Q: The only aromatic side chain at this site is a phenylalanine, on a helix of an ArsR family DNA-binding transcriptional regulator from Bacteroidota. How does a 67-residue minibinder sit around it?

The target is: MQTTNQNELIIEVIQIKKAALIFRAVNHPLRRQILQLLHQNGRMTVTEVFIKLRLEQSVASQHLAILRKAGFVLTERQGKFIFYSVNYQRLKQIHQVAEDIIHVAKEKASDTELSTES

The starting binder is: PPYDYSGMSLPAQREAFLRDEGVEAFGIPAEVAALFSPDELARLLLRAARRLLADEYDVDDLEGADQ

Structure prediction before any mutation:
């Protein structure tokens, strides 16, 4: 019965690829700039973001959409406007995941150096 | 799939993918990743992925559902 093993391996690769997209969404320099701006101002519309950062509207919209889809910004509609704000819970989550990866890697490197040279 | 390792078993294809593309995406230097066995690396990356995808954040699915 190999079908379950094959499906599990495919699902594993898919999940790792999706997580990679999330890391890339937050590691982009301009998107980090947008997050910092939202953090400083609490919440902002697309118009306020692209004016403040001197971006074209389409560029700001695209980057905000990427951040929203990866979970790093929240949206709230008030009247005709949509406000974006930082999702602090999501940022905390990805920070913890990244720290755990680095911790495991450092432990592995330390153990290998103590056991063998290279 | 973008990586074709014809002639390899599916587990071997998975391991090749993780080393060629997976570690770079998670920011693990290649020389550090080489210290892991293929199974150790897969478990590390999968554990990290599951924490980020805990039901609410599927980039592709959210994109389709939000239209």
């Amino acid at each position: 019965m190999q079908t379950t093993n094959q499906n599990e391996l495919i699902i594993e690769v898919i999940q790792i690829k999706k997580a990679a997209l999330i890391f890339r969404a937050v590691n982009h320099p301009l998107r980090r700039q947008i997050l910092q701006l939202l953090h400083q101002n609490g919440r902002m519309t697309v118009t306020e973001v692209f004016i403040k950062l001197r971006l074209e509207q389409s560029v700001a919209s695209q980057h905000l959409a990427i951040l929203r889809k990866a979970g790093f910004v929240l949206t709230e509609r008030q009247g005709k406007f949509i406000f974006y704000s930082v999702n602090y819970q999501r940022l905390k989550q990805i920070h913890q995941v990244a720290e755990d990866i680095i911790h495991v890697a450092k432990e592995k490197a330390s153990d290998t150096e103590l056991s063998t040279e290279s | 799939p973008p990586y074709d390792y014809s002639g390899m078993s599916l587990p071997a294809q998975r391991e090749a993918f993780l080393r060629d593309e997976g570690v770079e995406a998670f920011g693990i230097p290649a020389e550090v990743a080489a210290l892991f066995s293929p199974d150790e690396l897969a478990r590390l990356l999968l554990r990290a992925a599951r924490r980020l995808l805990a039901d609410e954040y599927d980039v592709d699915d959210l994109e389709g559902a939000d239209q």

A: That residue, target F23, touches binder F26 from helix 1 and L52 from helix 3. Other nonpolar binder side chains cover target I16, V97, I101 and V104, while binder R14, E40 and R51 form salt bridges with target E12, K108 and D100, respectively. All structures and binding effects here come from computation, not measurement.

Q: The starting binder is the first parent sequence. What happens with E24D and D66L together?

A: This mutant ranks about the same, so the parent sequence stays. In helix 4, D66 has no lasting contact, whereas leucine reaches target L21, R24 and I66. Position 24, in helix 1, has no regular partner either way. Other helix 1 contacts are both gained and lost.

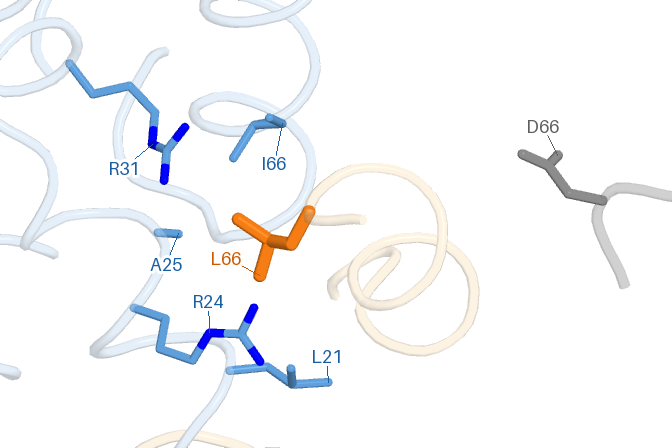
D66L near target L21, R24, A25, R31 and I66, with the old binder laid onto the new pose, the old side chain gray, the new one orange and target residues blue. Each close-up shows one of several predicted models, with close polar atoms joined by dashes; only those that persist from model to model count as bonds in the text.

Q: And D66L alone?

A: It ranks better and enters the parent sequence. Leucine rests against target L21 and I66, probably covering a nonpolar patch that suits a charged aspartate poorly. The comparison suggests that E24D cancels this benefit in the previous mutant.

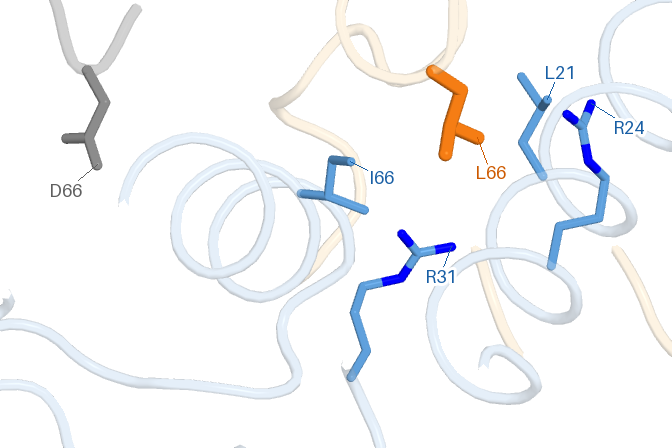
D66L near target L21, R24, R31 and I66, with the old binder overlaid on the new pose.

Q: What about E31D with L45M?

A: The pair is expected to help, and both are carried forward. Position 31 in helix 2 still makes no persistent contact. In helix 3, methionine lies against target I16 just as leucine does, while binder R14 gains target V13 and binder L18 regains target I16. A more flexible side chain may let its neighbors settle, but neither change can be credited separately.

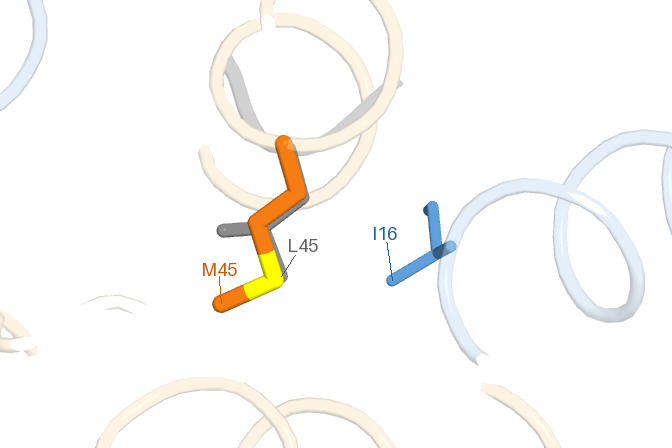
L45M beside target I16.

Q: How does E24D fare by itself?

A: It ranks far worse and is dropped. Neither acid holds on to the target, yet binder R14, F17 and F26 lose target V13, K17 and I101, respectively. Aspartate is a poorer helix former than glutamate and might unsettle helix 1 in this sequence, but its own contacts offer no explanation.

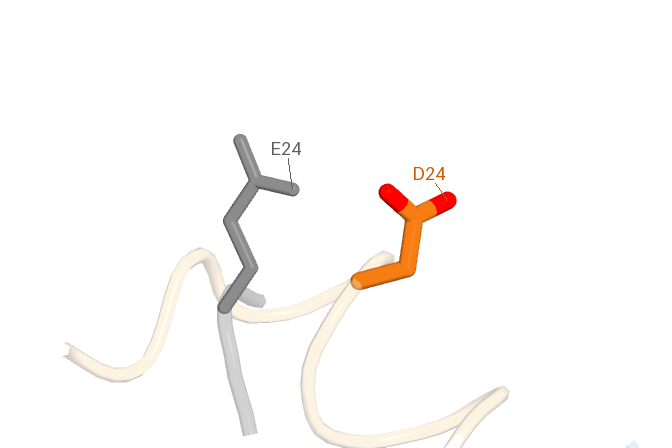
E24D with the old binder overlaid on the new pose and no target residue close enough to draw.

Q: What do L10M and A25L do?

A: Together they are computed to be highly unfavorable. Binder L10, in helix 1, touches target Q6, L9 and I10, whereas methionine only grazes target N5. Binder position 25 meets target A20 with either side chain, so the extra bulk finds no new partner. Either change could be responsible.

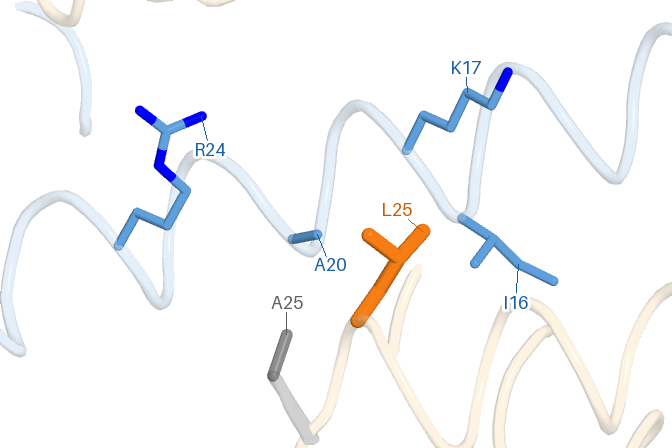
A25L among target I16, K17, A20 and R24.

Q: And L52R with A65S?

A: That mutant is predicted to be very harmful. In the parent sequence, L52 nestles among target I22, F23, Q93, I94 and V97 and makes a backbone hydrogen bond to target R90, while A65 in helix 4 only brushes the target. The mutant cannot be placed reliably, so its contacts are unknown. A charge in that largely nonpolar pocket is a plausible cause.

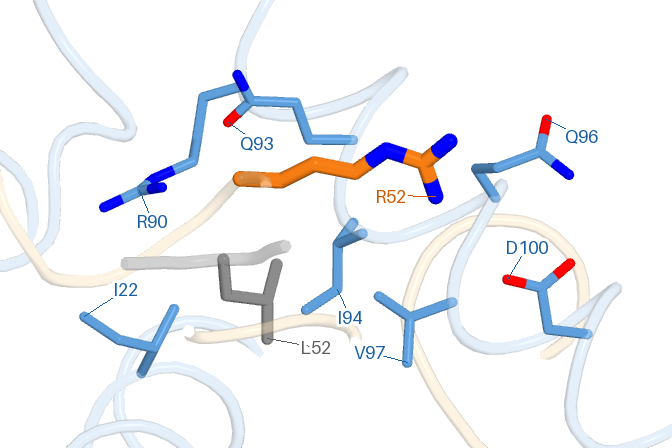
L52R with target I22, R90, Q93, I94, Q96, V97 and D100.

Q: Suppose L44F, L46Q, V59I and E63K come together?

A: They rank far worse. In helix 3, F44 keeps target I101 but trades V104 for V97 and D100, and Q46 keeps target E12 but gives up Q15 and I16. Loop residue I59 retains valine's partners. In helix 4, K63 loses the salt bridge to target K17, putting a like charge in the acid's place. The cost cannot be assigned to one change.

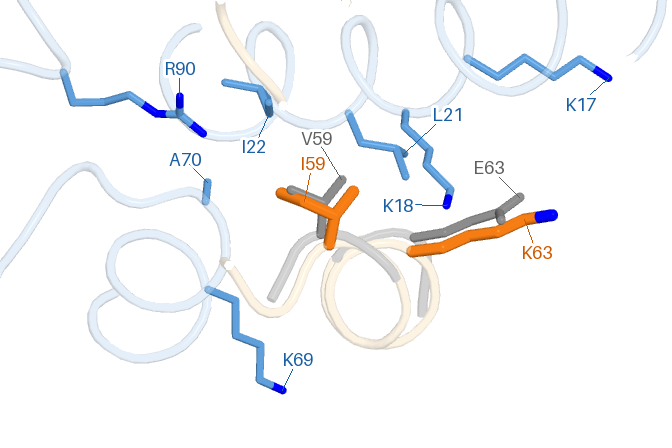
V59I and E63K with target K17, K18, L21, I22, K69, A70 and R90.

Q: What about F26I and L52I?

A: They are expected to hurt badly. Binder F26 normally spans target I16, A19, A20, F23 and I101, and binder L52 also meets F23. No dependable pose emerges for the mutant. Isoleucine is nonpolar too but branches next to the backbone, so shape or helix preference probably matters at one or both positions.

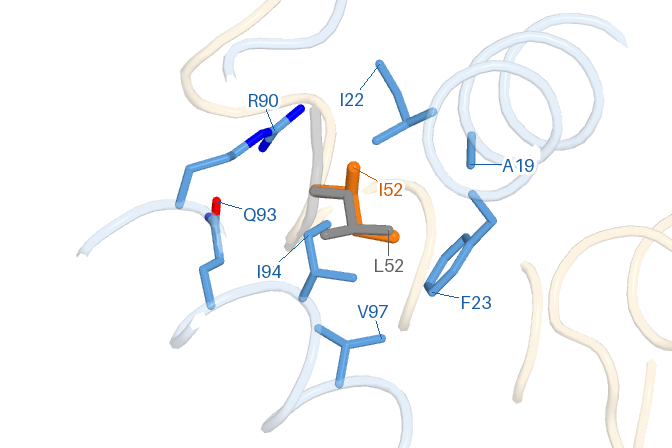
L52I with target A19, I22, F23, R90, Q93, I94 and V97.

Q: And D20H?

A: It is predicted to be harmless but no improvement, so it is not kept. Neither aspartate nor histidine at this helix 1 position stays in touch with the target, which fits the neutral result.

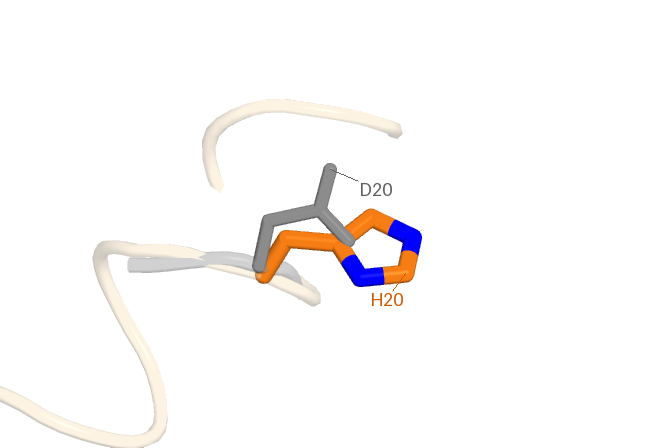
D20H, with no target residue near enough to draw.

Q: How does Y57E compare?

A: It ranks far worse. This loop tyrosine leans on target G71 and R90, whereas the glutamate finds no stable partner. Binder F26 and A48 also lose target I101, and binder L46 loses target Q15. Leaving the loop unattached at this point may loosen the wider interface.

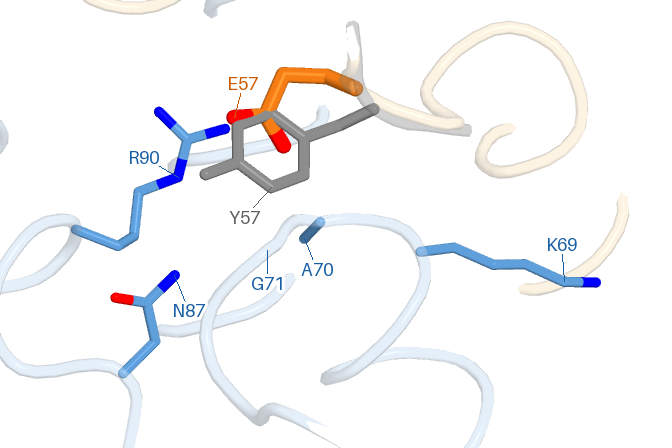
Y57E near target K69, A70, G71, N87 and R90.

Q: What comes of A42N with L52Y?

A: The combination is computed to be strongly unfavorable. Tyrosine leaves target I22, F23 and I94, lying instead along Q93, Q96, V97 and D100 and hydrogen bonding to D100, and the whole binder shifts. In helix 3, N42 loses alanine's faint contact with target E12 and I16. The tyrosine may be too long and polar for leucine's pocket, though its effect is not isolated.

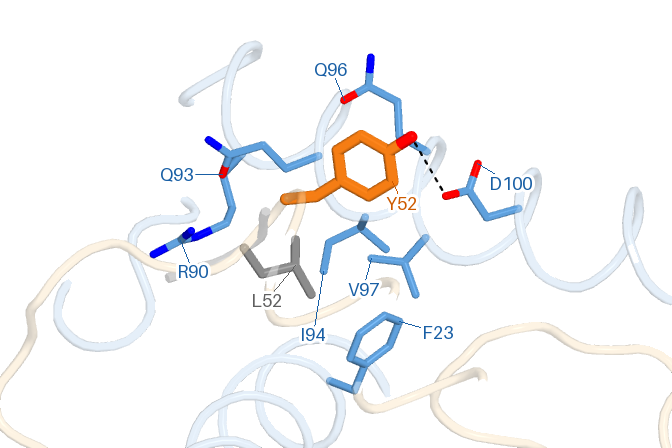
L52Y with target F23, R90, Q93, I94, Q96, V97 and D100.

Q: And L10W?

A: This change is predicted to be very harmful. Tryptophan meets target N5 in place of Q6, L9 and I10, and binder F26 and A48 let go of target I101. The large ring apparently cannot sit where leucine does.

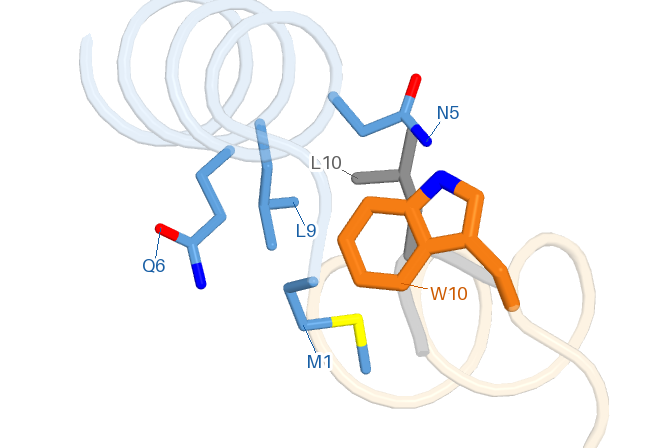
L10W near target M1, N5, Q6 and L9, with the old binder overlaid on the new pose.

Q: What about F36L, L46V, R51Y and Y57L?

A: The mutant ranks far worse. Loop residue L36 no longer reaches target K108, and V46 misses target Q15. Y51 stays by target Q93 and V97 but lacks arginine's salt bridge to D100. L57 turns from target G71 and R90 to I22. Shorter side chains and the missing charge could all contribute.

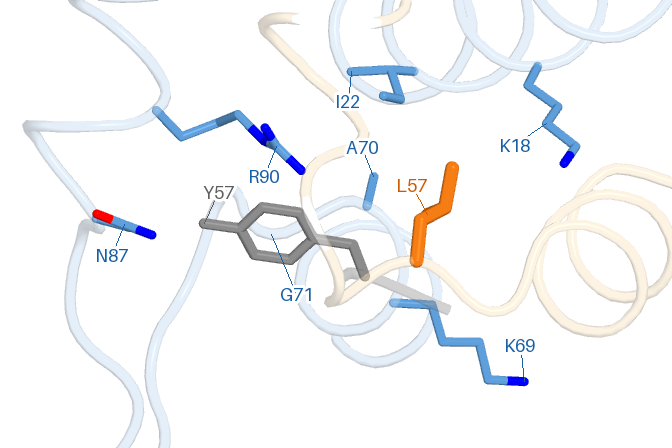
Y57L with target K18, I22, K69, A70, G71, N87 and R90.

Q: What about D20H, G22A, E24D and E56G?

A: This mutant ranks better, and all four join D66L, E31D and L45M in the parent sequence. None of the four positions has a lasting contact beforehand. Now D24 forms a salt bridge with target R24, which binder H20 grazes and binder A25 also touches. Binder A22 and G56 have no regular partners, and binder L10 no longer has one either.

Since E24D alone ranks far worse and D20H alone is neutral, context seems decisive. Alanine in place of glycine may steady helix 1 enough for the aspartate to pair with the arginine, but no mutant isolates that effect.

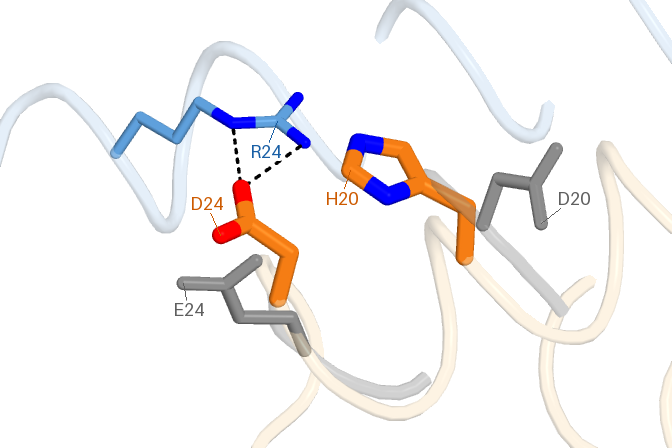
E24D and D20H beside target R24.

Q: On that parent sequence, what do L10V and Y57E do?

A: They rank about the same and are not adopted. Valine just skims target L9, from a position with no firm contact left to lose. E57 gives up tyrosine's packing but this time forms a salt bridge with target R90. Keeping hold of that arginine may be why Y57E is tolerated here and not earlier.

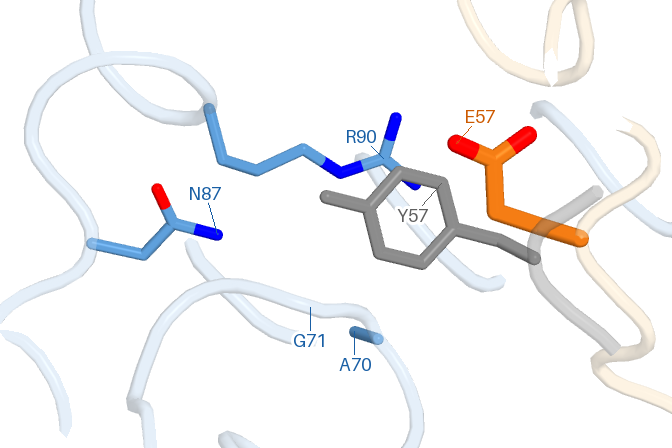
Y57E near target A70, G71, N87 and R90.

Q: And L52F?

A: It is expected to hurt. Phenylalanine keeps all of leucine's partners and adds target A19 and Q93, but binder L62 loses target I22. The ring may crowd the pocket, so touching more residues need not mean a better fit.

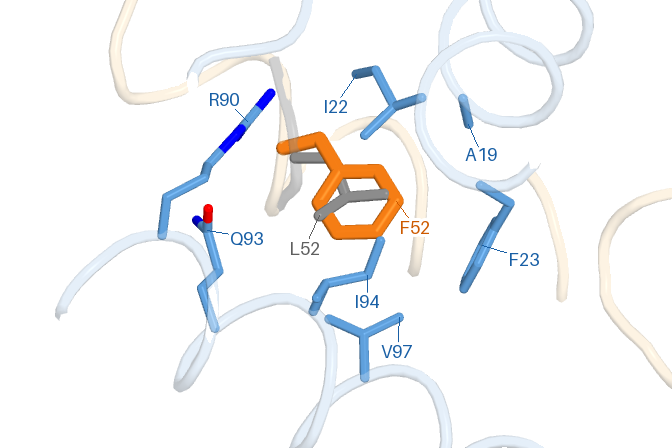
L52F among target A19, I22, F23, R90, Q93, I94 and V97.

Q: How do A25V and E63K fare?

A: They are computed to be unfavorable. Binder V25 keeps target A20 but loses R24, and the salt bridge from binder D24 to that arginine disappears. K63 only brushes target L21, where glutamate makes fuller contact. Valine may disturb the arginine's position, and lysine may be unwelcome near target K17.

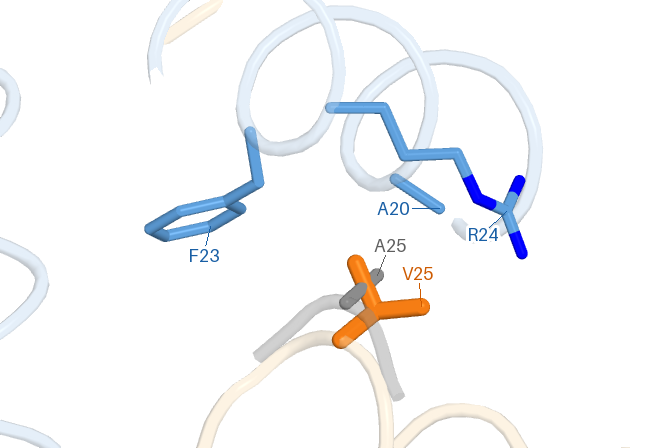
A25V beside target A20, F23 and R24.

Q: What happens with F17Q, L46F, D55R and L62F?

A: The set is predicted to be very harmful. In helix 1, glutamine loses phenylalanine's hold on target V13, I16 and K17, and binder R14 loses its salt bridge to target E12. F46 keeps leucine's partners, and loop position 55 remains marginal. In helix 4, F62 gives up target I22 and I66 and picks up K69. Lost nonpolar packing is a likely cause, though the changes cannot be separated.

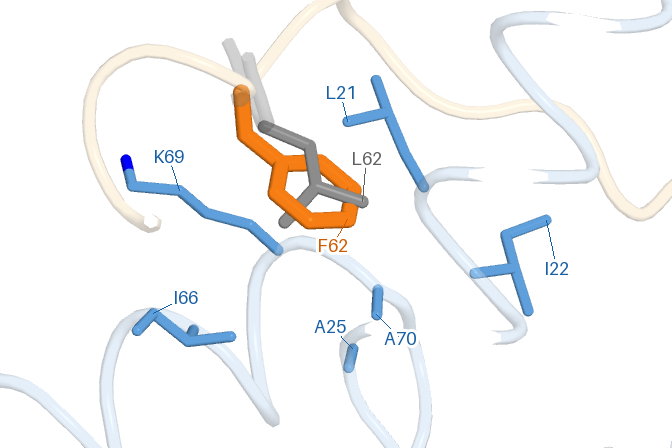
L62F with target L21, I22, A25, I66, K69 and A70.

Q: And F26Y with E63D?

A: The ranking is essentially unchanged, so the parent sequence stays. Y26 keeps target I16, A20 and F23, loses A19 and hydrogen bonds to the backbone of I16. D63 still touches target L21 and adds a salt bridge to K17. The new polar bonds may only repay the cost of shedding water.

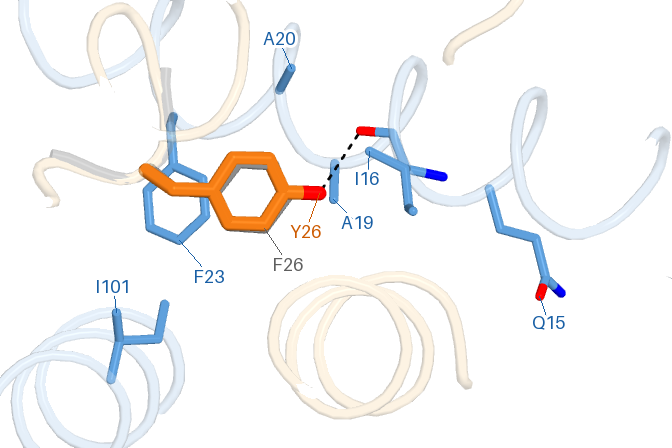
F26Y among target Q15, I16, A19, A20, F23 and I101.

Q: Which design is best overall?

A: The one carrying D20H, G22A, E24D, E31D, L45M, E56G and D66L. It ranks far better than the start, and its interface is predicted with confidence, though whether it really binds is unknown.

Its sequence is: PPYDYSGMSLPAQREAFLRHEAVDAFGIPADVAALFSPDELARLMLRAARRLLADGYDVDDLEGALQ

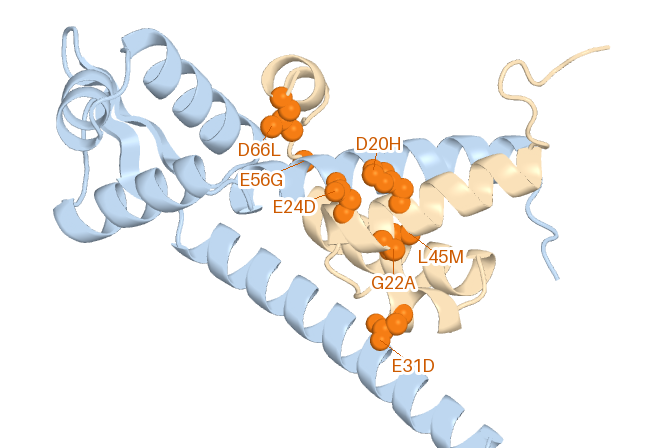
The whole final complex, with the target pale blue, the binder pale orange and side chains that differ from the start as orange spheres.

Q: So what does this target want from a binder?

A: The predictions favor a broad nonpolar surface with closely fitted side chains. Leucine is preferred at binder position 52, against target I22, F23, I94 and V97. Aromatic rings at binder 17 and 26 cover the area around target I16, along with binder M45 and L46, while binder F36 and L44 cover the stretch from target I101 to K108. Leucines at binder 62 and 66 meet target L21 and I66, and D66L is the one gain traced to a single change.

Around that surface, they favor complementary charges: binder R14 with target E12, binder R51 with target D100, and binder E40 and D60 with target K108 and K18. Binder D24 pairs with target R24, but only alongside its companion changes and with a small alanine at binder 25. Binder 57 appears to need contact with target R90, through tyrosine packing or, in one context, a glutamate salt bridge.

The predictions disfavor a larger ring at binder 52, tryptophan at 10 and E24D on its own. With less certainty, because the changes come in groups, they also disfavor arginine or isoleucine at 52, lysine at 63, polar replacements at 17 and 46, and extra bulk at 25.